# Nanobody substitutions at the surface of a bacterial DUF4198 protein

The nanobody covered a surface of strands and adjoining loops on a bacterial DUF4198 domain-containing protein, where nonpolar side chains lay among charged ones. All structures and outcomes described here came from model predictions, and none from experiment.

Target sequence: MRISTAFLATLLTAATAQAHDLWLDHKANGYELLYGHRHSGHSGQDTIEYKPDAVKQVVCFDTNGKAIGQGATESYPARLAGDCATAYALLSSGYWTKTPYGNKNVPKDQVEVAVSSWLSFEGVKRIDHWGQALARPLTQDLELVPLEDPLALGEGDKLRLLVTFRGQPAAKAVVAYDGKPRGETGPDGLVNVKVRHGGPQAIEATLRRALDGTKADEEVHTSTLSFDLGGRP

Starting nanobody: EVQLVESGGGLVQPGGSLRLSCAASDYTFSETMYGWYRQAPGKGREFVAAITPGGDTLYADSVKGRFTISRDNSKNTVYLQMNSLRAEDTAVYYCAALPRDPDEDDYWGQGTQVTVSS

The predicted pose of the binder on its target:
Amino acid sequence: MRISTAFLATLLTAATAQAHDLWLDHKANGYELLYGHRHSGHSGQDTIEYKPDAVKQVVCFDTNGKAIGQGATESYPARLAGDCATAYALLSSGYWTKTPYGNKNVPKDQVEVAVSSWLSFEGVKRIDHWGQALARPLTQDLELVPLEDPLALGEGDKLRLLVTFRGQPAAKAVVAYDGKPRGETGPDGLVNVKVRHGGPQAIEATLRRALDGTKADEEVHTSTLSFDLGGRP
Amino acid sequence: EVQLVESGGGLVQPGGSLRLSCAASDYTFSETMYGWYRQAPGKGREFVAAITPGGDTLYADSVKGRFTISRDNSKNTVYLQMNSLRAEDTAVYYCAALPRDPDEDDYWGQGTQVTVSS
């Protein structure tokens, strides 16, 4: 029941309640890992500096799915040199607790009053070149796996995805396209998404896993699949 | 989905008292955390007090010992008793419902004006 929220929330959308994006920005000589609001109408100016120690992995894969390089993660932003078929990054800022004062980056056992609490994992996979060997999970994290060449798609085409966790099909993952939910995976981990425009693509999966502990109520895993298509955005 | 209606604001002299009420149209009221926030002219909205479903409370330092939050689950109502009011307590006071789901936005009432004037 959200009658009051619709009125007030639109006036405060610059507030901290919006979900954040994680992306790999492809430069002439490599990639930068960025965090914030990628397309909120303030292109590039809504980045949020993450702590370098939150970056758990930055890896370059070739068209055969072989890891051929690792990123520099000592300073912000994390960087990956070269040109990858698939560039992958994992960020975990650790425990978060919602409090009446706002969200705090601490476990729930370190606050006086908690509304809820979670352990956060955020991944991004960027595809710039395709090979059939890439139609499999490359990581043990929550991952969206295109089953066919995503770079060959156009508007109206079906993007066939396998969502995996620990290298296995993941059930109950919510899949969103441009922030709008489009499906939820069953036991086979499969979901299809219709390509709705050209230009940059972003498909996100979210998987929540209950925790049986004193530091958080759940793990929240997100993963973004991104790639560029020709044509209008 | 959740409607919150504050009442009880008004003009009061320093040292005086007011009791704010927040009526909630929330069938999960007894399971929801509620809070009071305030916004003074030219300032951002700041936390005042919160109460858990189990009745545990949290207060901003500036109001501890003077303000008391409470709830009545039979009436779906949250209260803020404000004693020993000061000029700096002048603000619009908002009731909020705080959902557990991190993807769900907080719910806010329209606010009630409290003015403390000597």
């Amino acid at each position: 029941m959200r009658i009051s929220t619709a009125f007030l929330a639109t006036l405060l959308t610059a507030a901290t309640a919006q979900a954040h994006d994680l992306w790999l920005d492809h430069k002439a000589n490599g990639y930068e890992l960025l965090y914030g609001h990628r397309h909120s109408g303030h292109s590039g100016q809504d980045t949020i500096e993450y702590k370098p120690d939150a970056v758990k992995q930055v890896v370059c894969f070739d068209t055969n799915g072989k890891a051929i390089g690792q990123g520099a993660t000592e300073s912000y932003p994390a960087r990956l040199a070269g040109d990858c078929a698939t560039a992958y990054a994992l960020l975990s800022s650790g425990y978060w607790t919602k409090t009446p004062y706002g969200n705090k980056n601490v476990p729930k056992d370190q606050v006086e009053v908690a509304v809820s609490s979670w352990l956060s994992f955020e991944g991004v996979k960027r595809i710039d070149h395709w090979g059939q060997a890439l139609a499999r999970p490359l990581t043990q994290d929550l991952e969206l796996v295109p089953l066919e060449d995503p770079l060959a798609l156009g508007e109206g085409d079906k993007l066939r995805l396998l969502v995996t966790f620990r290298g296995q099909p993941a059930a109950k993952a919510v899949v969103a396209y441009d922030g709008k939910p489009r499906g939820e995976t069953g036991p086979d981990g499969l979901v299809n998404v219709k390509v709705r425009h050209g230009g940059p693509q972003a498909i996100e999966a979210t998987l929540r896993r209950a925790l049986d502990g004193t530091k958080a109520d759940e793990e929240v895993h997100t993963s973004t699949l991104s790639f560029d298509l020709g044509g209008r955005p | 989905e959740v409607q919150l209606v504050e009442s009880g604001g008004g003009l009061v002299q320093p040292g005086g008292s007011l009791r704010l009420s927040c009526a909630a149209s929330d069938y999960t009221f007894s399971e929801t955390m509620y809070g009071w926030y305030r916004q003074a002219p030219g300032k951002g909205r700041e936390f005042v007090a919160a109460i858990t479903p189990g009745g545990d409370t949290l207060y901003a330092d500036s109001v501890k010992g003077r303000f008391t939050i409470s709830r009545d689950n039979s009436k779906n109502t949250v209260y803020l008793q404000m004693n020993s009011l000061r000029a700096e307590d002048t603000a619009v006071y908002y009731c909020a419902a705080l959902p557990r789901d991190p993807d769900e936005d907080d719910y806010w009432g329209q606010g009630t004006q409290v003015t403390v004037s000597s």

Residues were numbered sequentially along each chain, without an antibody numbering scheme. Each mutant was built on and compared with the template, the best design up to that point.

## CDR3 and the target's charged side chains

The first mutant combined p.Arg100Met, p.Glu104Asp and p.Asp106Thr in CDR3, and predicted affinity decreased sharply. In the template, these positions formed salt bridges with target Asp217, Arg2 and Lys98, respectively, and binder Arg100 also hydrogen-bonded to target Val115 and Ser116. The mutant could not be placed reliably. Removing two charges and shortening a third charged side chain may have disrupted the pairings.

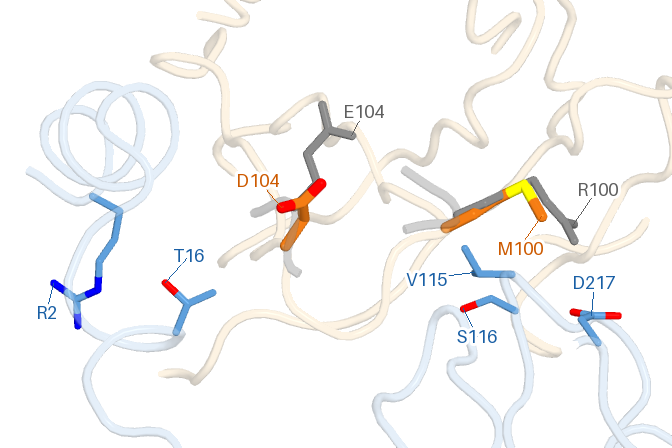
Substitutions p.Arg100Met and p.Glu104Asp, with old side chains in gray, new ones in orange, and target Arg2, Val115, Ser116 and Asp217 in blue. The close-ups each come from a single predicted structure, whose polar contacts are dashed; the text follows the consensus of the predictions, so the two can differ.

Together, p.Leu98Val, p.Glu104Gln and p.Asp106Glu were predicted to weaken binding greatly. Binder Leu98 had rested against target Pro100 and Val115. No dependable complex emerged, but valine may have fallen short of that patch, while glutamine could not preserve the salt bridge to target Arg2.

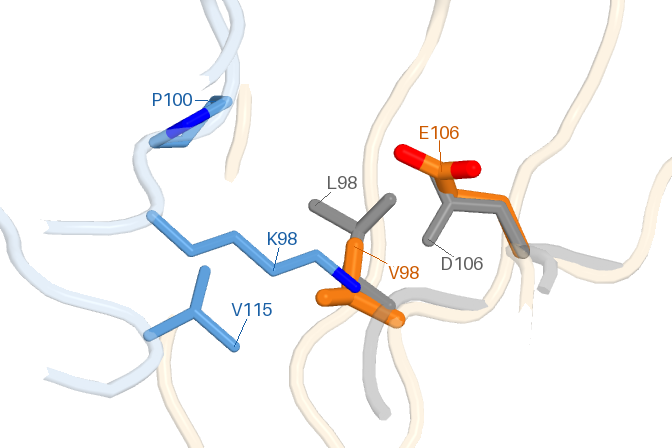
Substitutions p.Leu98Val and p.Asp106Glu, overlaid on the template's pose, with target Lys98, Pro100 and Val115.

Pairing p.Leu98Ser with p.Asp103Val was predicted to be severely damaging. Serine replaced a nonpolar contact with a small polar group, and valine removed the charge that had paired with target Arg208. Either loss could have contributed, and the mutant's position remained uncertain.

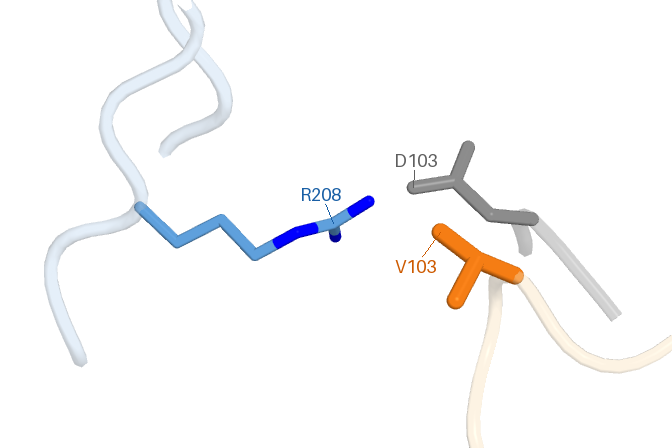
Substitution p.Asp103Val, overlaid on the template's pose, with target Arg208.

## The CDRs around target Pro100 and Val113

With p.Leu58Ala in CDR2 and p.Asp103Tyr in CDR3, predicted binding was essentially unchanged. Binder Leu58 had contacted target Pro100, Glu112 and Val113, whereas alanine reached only Val113. Tyrosine exchanged the salt bridge to target Arg208 for packing against Val220, and the nanobody shifted. The new contact may have offset the losses. Neither substitution was retained.

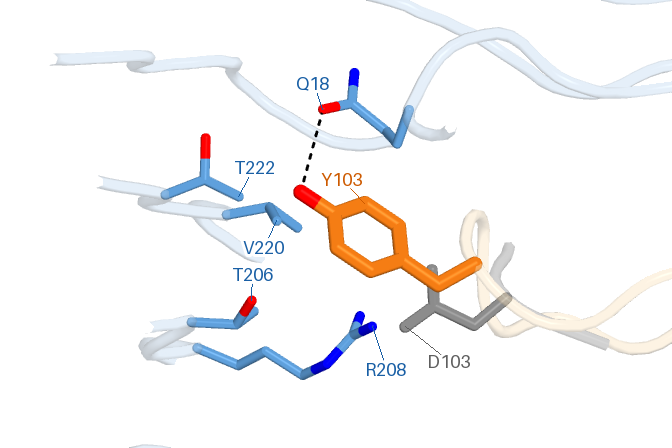
Substitution p.Asp103Tyr, with target Thr206, Arg208 and Val220.

The CDR2 substitutions p.Thr52Phe and p.Leu58Trp were predicted to diminish binding greatly. Binder Thr52 had only grazed target Val113, which binder Leu58 also touched. Two bulky rings may have crowded this target loop, although there was no trustworthy structure to show it.

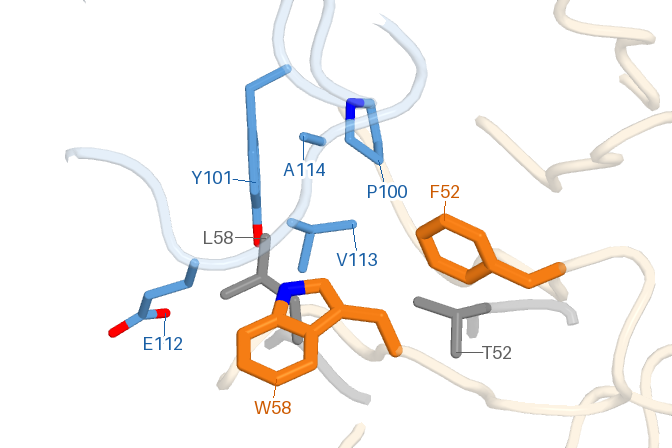
Substitutions p.Thr52Phe and p.Leu58Trp, with target Pro100, Tyr101, Glu112 and Val113.

Predicted affinity decreased for the mutant carrying p.Met33Asn in CDR1, p.Leu58Ala in CDR2 and p.Asp105Tyr in CDR3. Binder Met33 had lain against target Pro100, Val113 and Val115, while binder Asp105 had scarcely reached target Ala17. The new contacts were unresolved, but shortening positions 33 and 58 together plausibly left too little nonpolar packing.

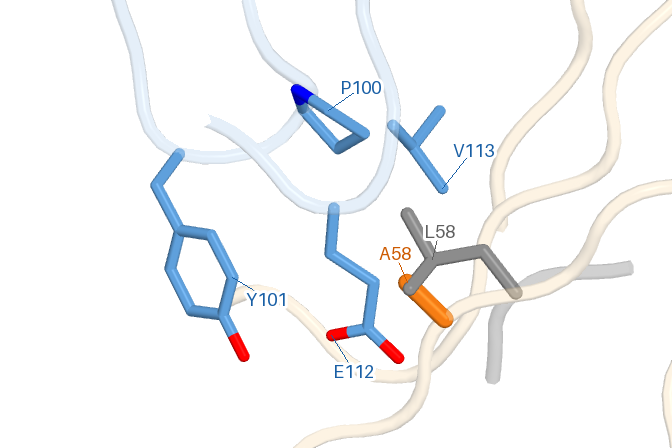
Substitution p.Leu58Ala, with target Pro100, Tyr101, Glu112 and Val113.

Combining p.Met33Phe, p.Leu98Met and p.Asp101Trp was predicted to weaken binding. Binder Met33 and Leu98 had shared target Pro100 and Val115, and CDR3 Asp101 had brushed target Arg208. The mutant lacked a well-defined binding mode. Positions 33 and 98 stayed nonpolar, so their altered shapes, or the added bulk of tryptophan, may have been responsible.

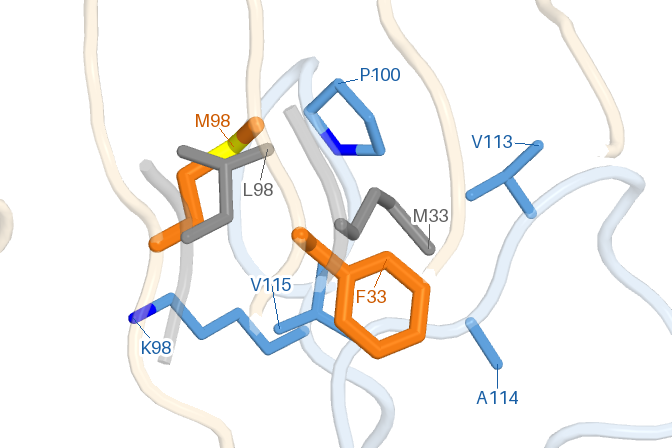
Substitutions p.Met33Phe and p.Leu98Met, with target Lys98, Pro100, Val113 and Val115.

On its own, p.Leu58Met reduced predicted binding. The mutant could not be positioned with confidence, suggesting that branched leucine fitted against target Pro100, Glu112 and Val113 better than the longer, more flexible methionine.

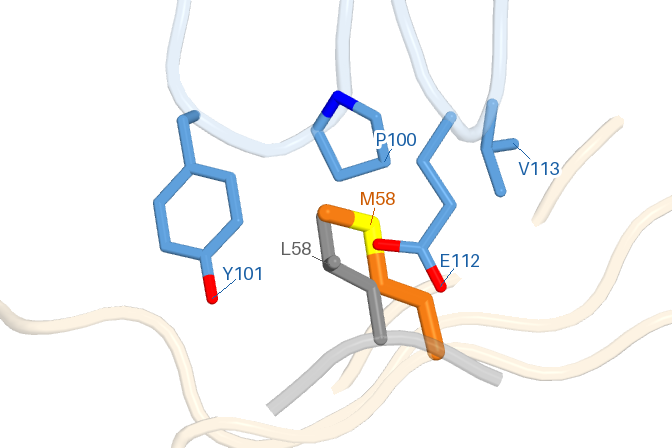
Substitution p.Leu58Met, with target Pro100, Tyr101, Glu112 and Val113.

When p.Thr57Arg in CDR2 accompanied p.Leu98Ser, predicted affinity decreased steeply. Binder Thr57 had made no consistent target contact, so the loss of leucine against target Pro100 and Val115 seemed the likelier cause. However, the substitutions were not tested separately, and the modelled complex was unreliable. The starting nanobody remained the template.

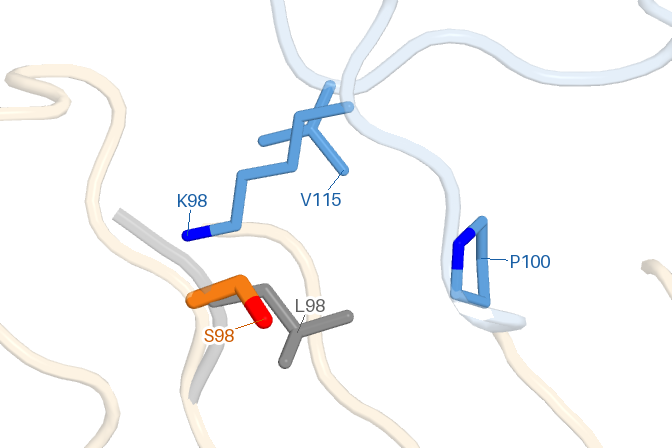
Substitution p.Leu98Ser, overlaid on the template's pose, with target Lys98, Pro100 and Val115.

## The target loop from Glu112 to Ala114

The CDR2 substitution p.Asp56Arg was predicted to strengthen binding. Aspartate had had no stable partner, whereas arginine lightly touched target Glu112 and Val113 in a shifted pose. Such faint contacts explained little by themselves, but replacing a negative charge with a positive one near a glutamate may have helped. This mutant became the template.

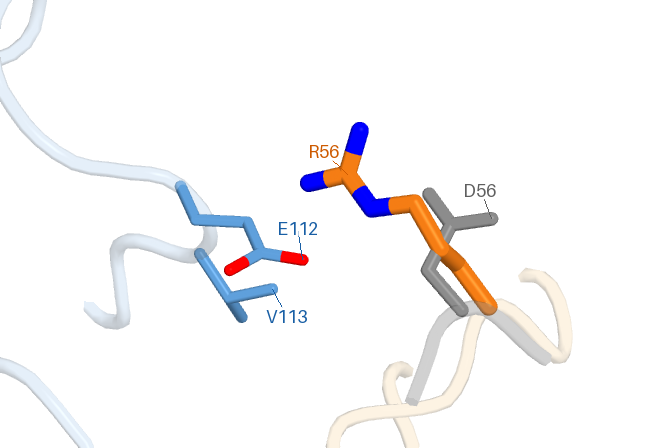
Substitution p.Asp56Arg, with target Glu112 and Val113.

On that background, p.Leu58Tyr was predicted to be highly damaging. In the template, binder Leu58 now contacted target Tyr101 as well as Pro100, Glu112 and Val113. No credible placement was found with tyrosine, whose rigid ring and hydroxyl were perhaps too large for the space between these loops.

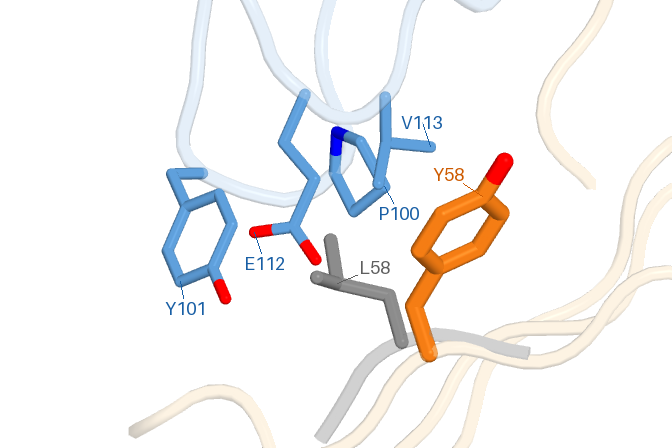
Substitution p.Leu58Tyr, with target Pro100, Tyr101, Glu112 and Val113.

With p.Met33Gln in CDR1 and p.Pro99Ala in CDR3, predicted binding was improved. Methionine had packed against target Val113 and Val115. As the nanobody repositioned, glutamine kept the Val115 contact and added a hydrogen bond to the target Ala114 backbone. Binder position 99 preserved its backbone hydrogen bond to target Lys98. The gain could have reflected the new amide contact, the release of proline's constraint on CDR3, or both. The pair was carried forward.

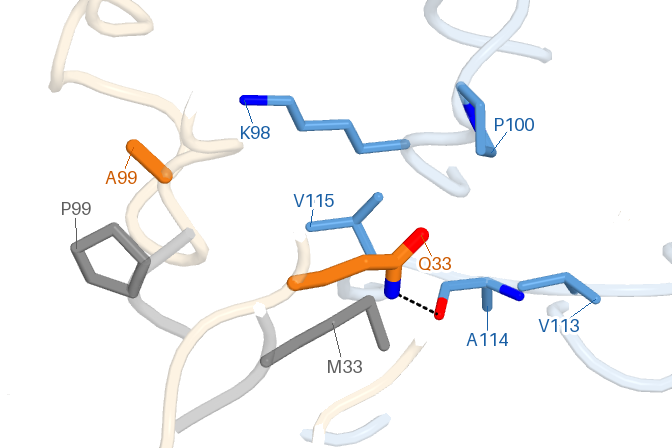
Substitutions p.Met33Gln and p.Pro99Ala, with target Lys98, Val113, Ala114 and Val115.

In CDR2, p.Thr57Ile was predicted to be tolerated, with no clear gain or loss. Although the pose moved, both side chains only skimmed target Val113, so isoleucine probably had little surface to bury against. The template kept threonine.

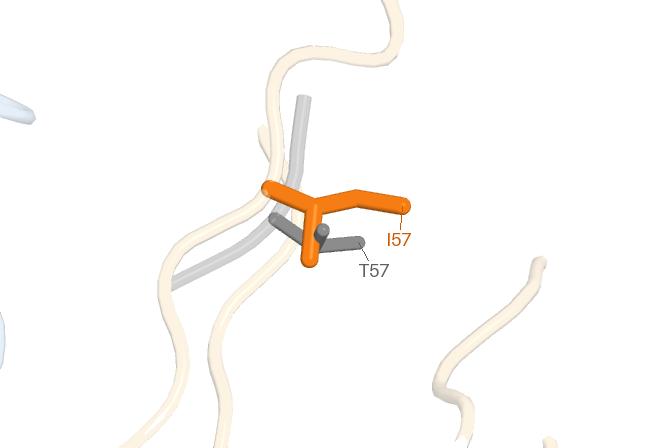
Substitution p.Thr57Ile, with no target residue near enough to be drawn.

## CDR3 and the target strands

The CDR3 combination of p.Ala99Val, p.Arg100Lys and p.Asp103Phe was predicted to boost binding. Valine maintained the backbone hydrogen bond to target Lys98. Lysine lost arginine's salt bridge to target Asp217 and hydrogen bond to Val115, but lay along Val115 and Ser116 and kept the backbone bond to Ser116. Phenylalanine replaced the salt bridge to target Arg208 with packing against Arg208 and Val220. The pose shifted, and binder Pro102 lost contact with target Arg208. Added packing may have outweighed the lost charge pairs, although no single substitution could be credited. All three were retained.

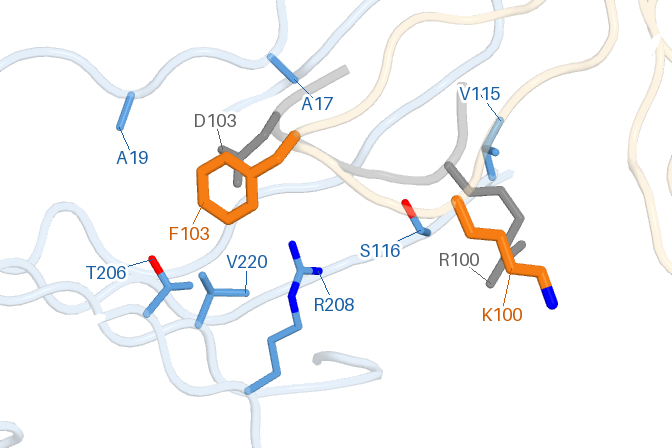
Substitutions p.Arg100Lys and p.Asp103Phe, with target Val115, Ser116, Arg208 and Val220.

## The interface as a whole

That mutant was the best design overall, with predicted binding greatly improved over the starting nanobody. It carried p.Met33Gln, p.Asp56Arg, p.Pro99Val, p.Arg100Lys and p.Asp103Phe.

Final nanobody: EVQLVESGGGLVQPGGSLRLSCAASDYTFSETQYGWYRQAPGKGREFVAAITPGGRTLYADSVKGRFTISRDNSKNTVYLQMNSLRAEDTAVYYCAALVKDPFEDDYWGQGTQVTVSS

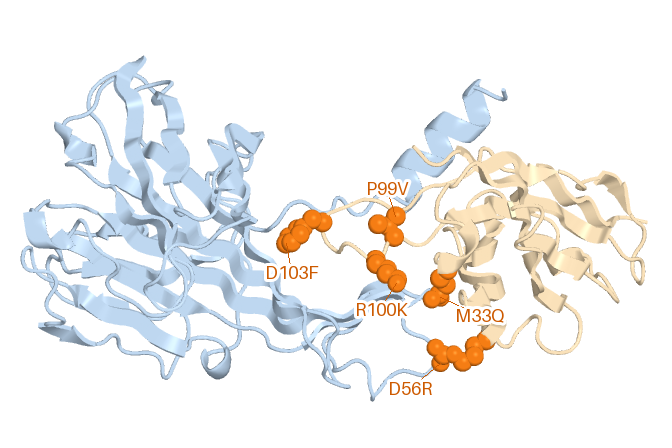
The final complex, with the target in pale blue, the nanobody in pale orange and side chains that differed from the start as orange spheres.

The final interface was modelled with moderate confidence. Binder Arg56 now hydrogen-bonded to the target Glu112 backbone, and binder Asp101 formed a salt bridge with target Arg208.

The predictions favored a closely fitted nonpolar core around target Pro100, built from binder Phe47, Ala50, Leu58 and Leu98, with framework Tyr37 bonding to the proline's backbone. Around it, they favored long polar side chains that reached the target backbone: glutamine at binder position 33 and arginine at 56. The preferred CDR3 combined backbone hydrogen bonds from Val99 and Lys100, Pro102 against target Trp118, an aromatic residue at 103 against target Val220, and aspartates at 101 and 106 facing target Arg208 and Lys98. Several of these contacts were never varied individually.

The predictions argued against methionine or an aromatic ring at binder position 58. They also favored keeping binder Leu98, Glu104 and Asp106: although these were changed only in combinations, every mutant that replaced one had reduced predicted binding.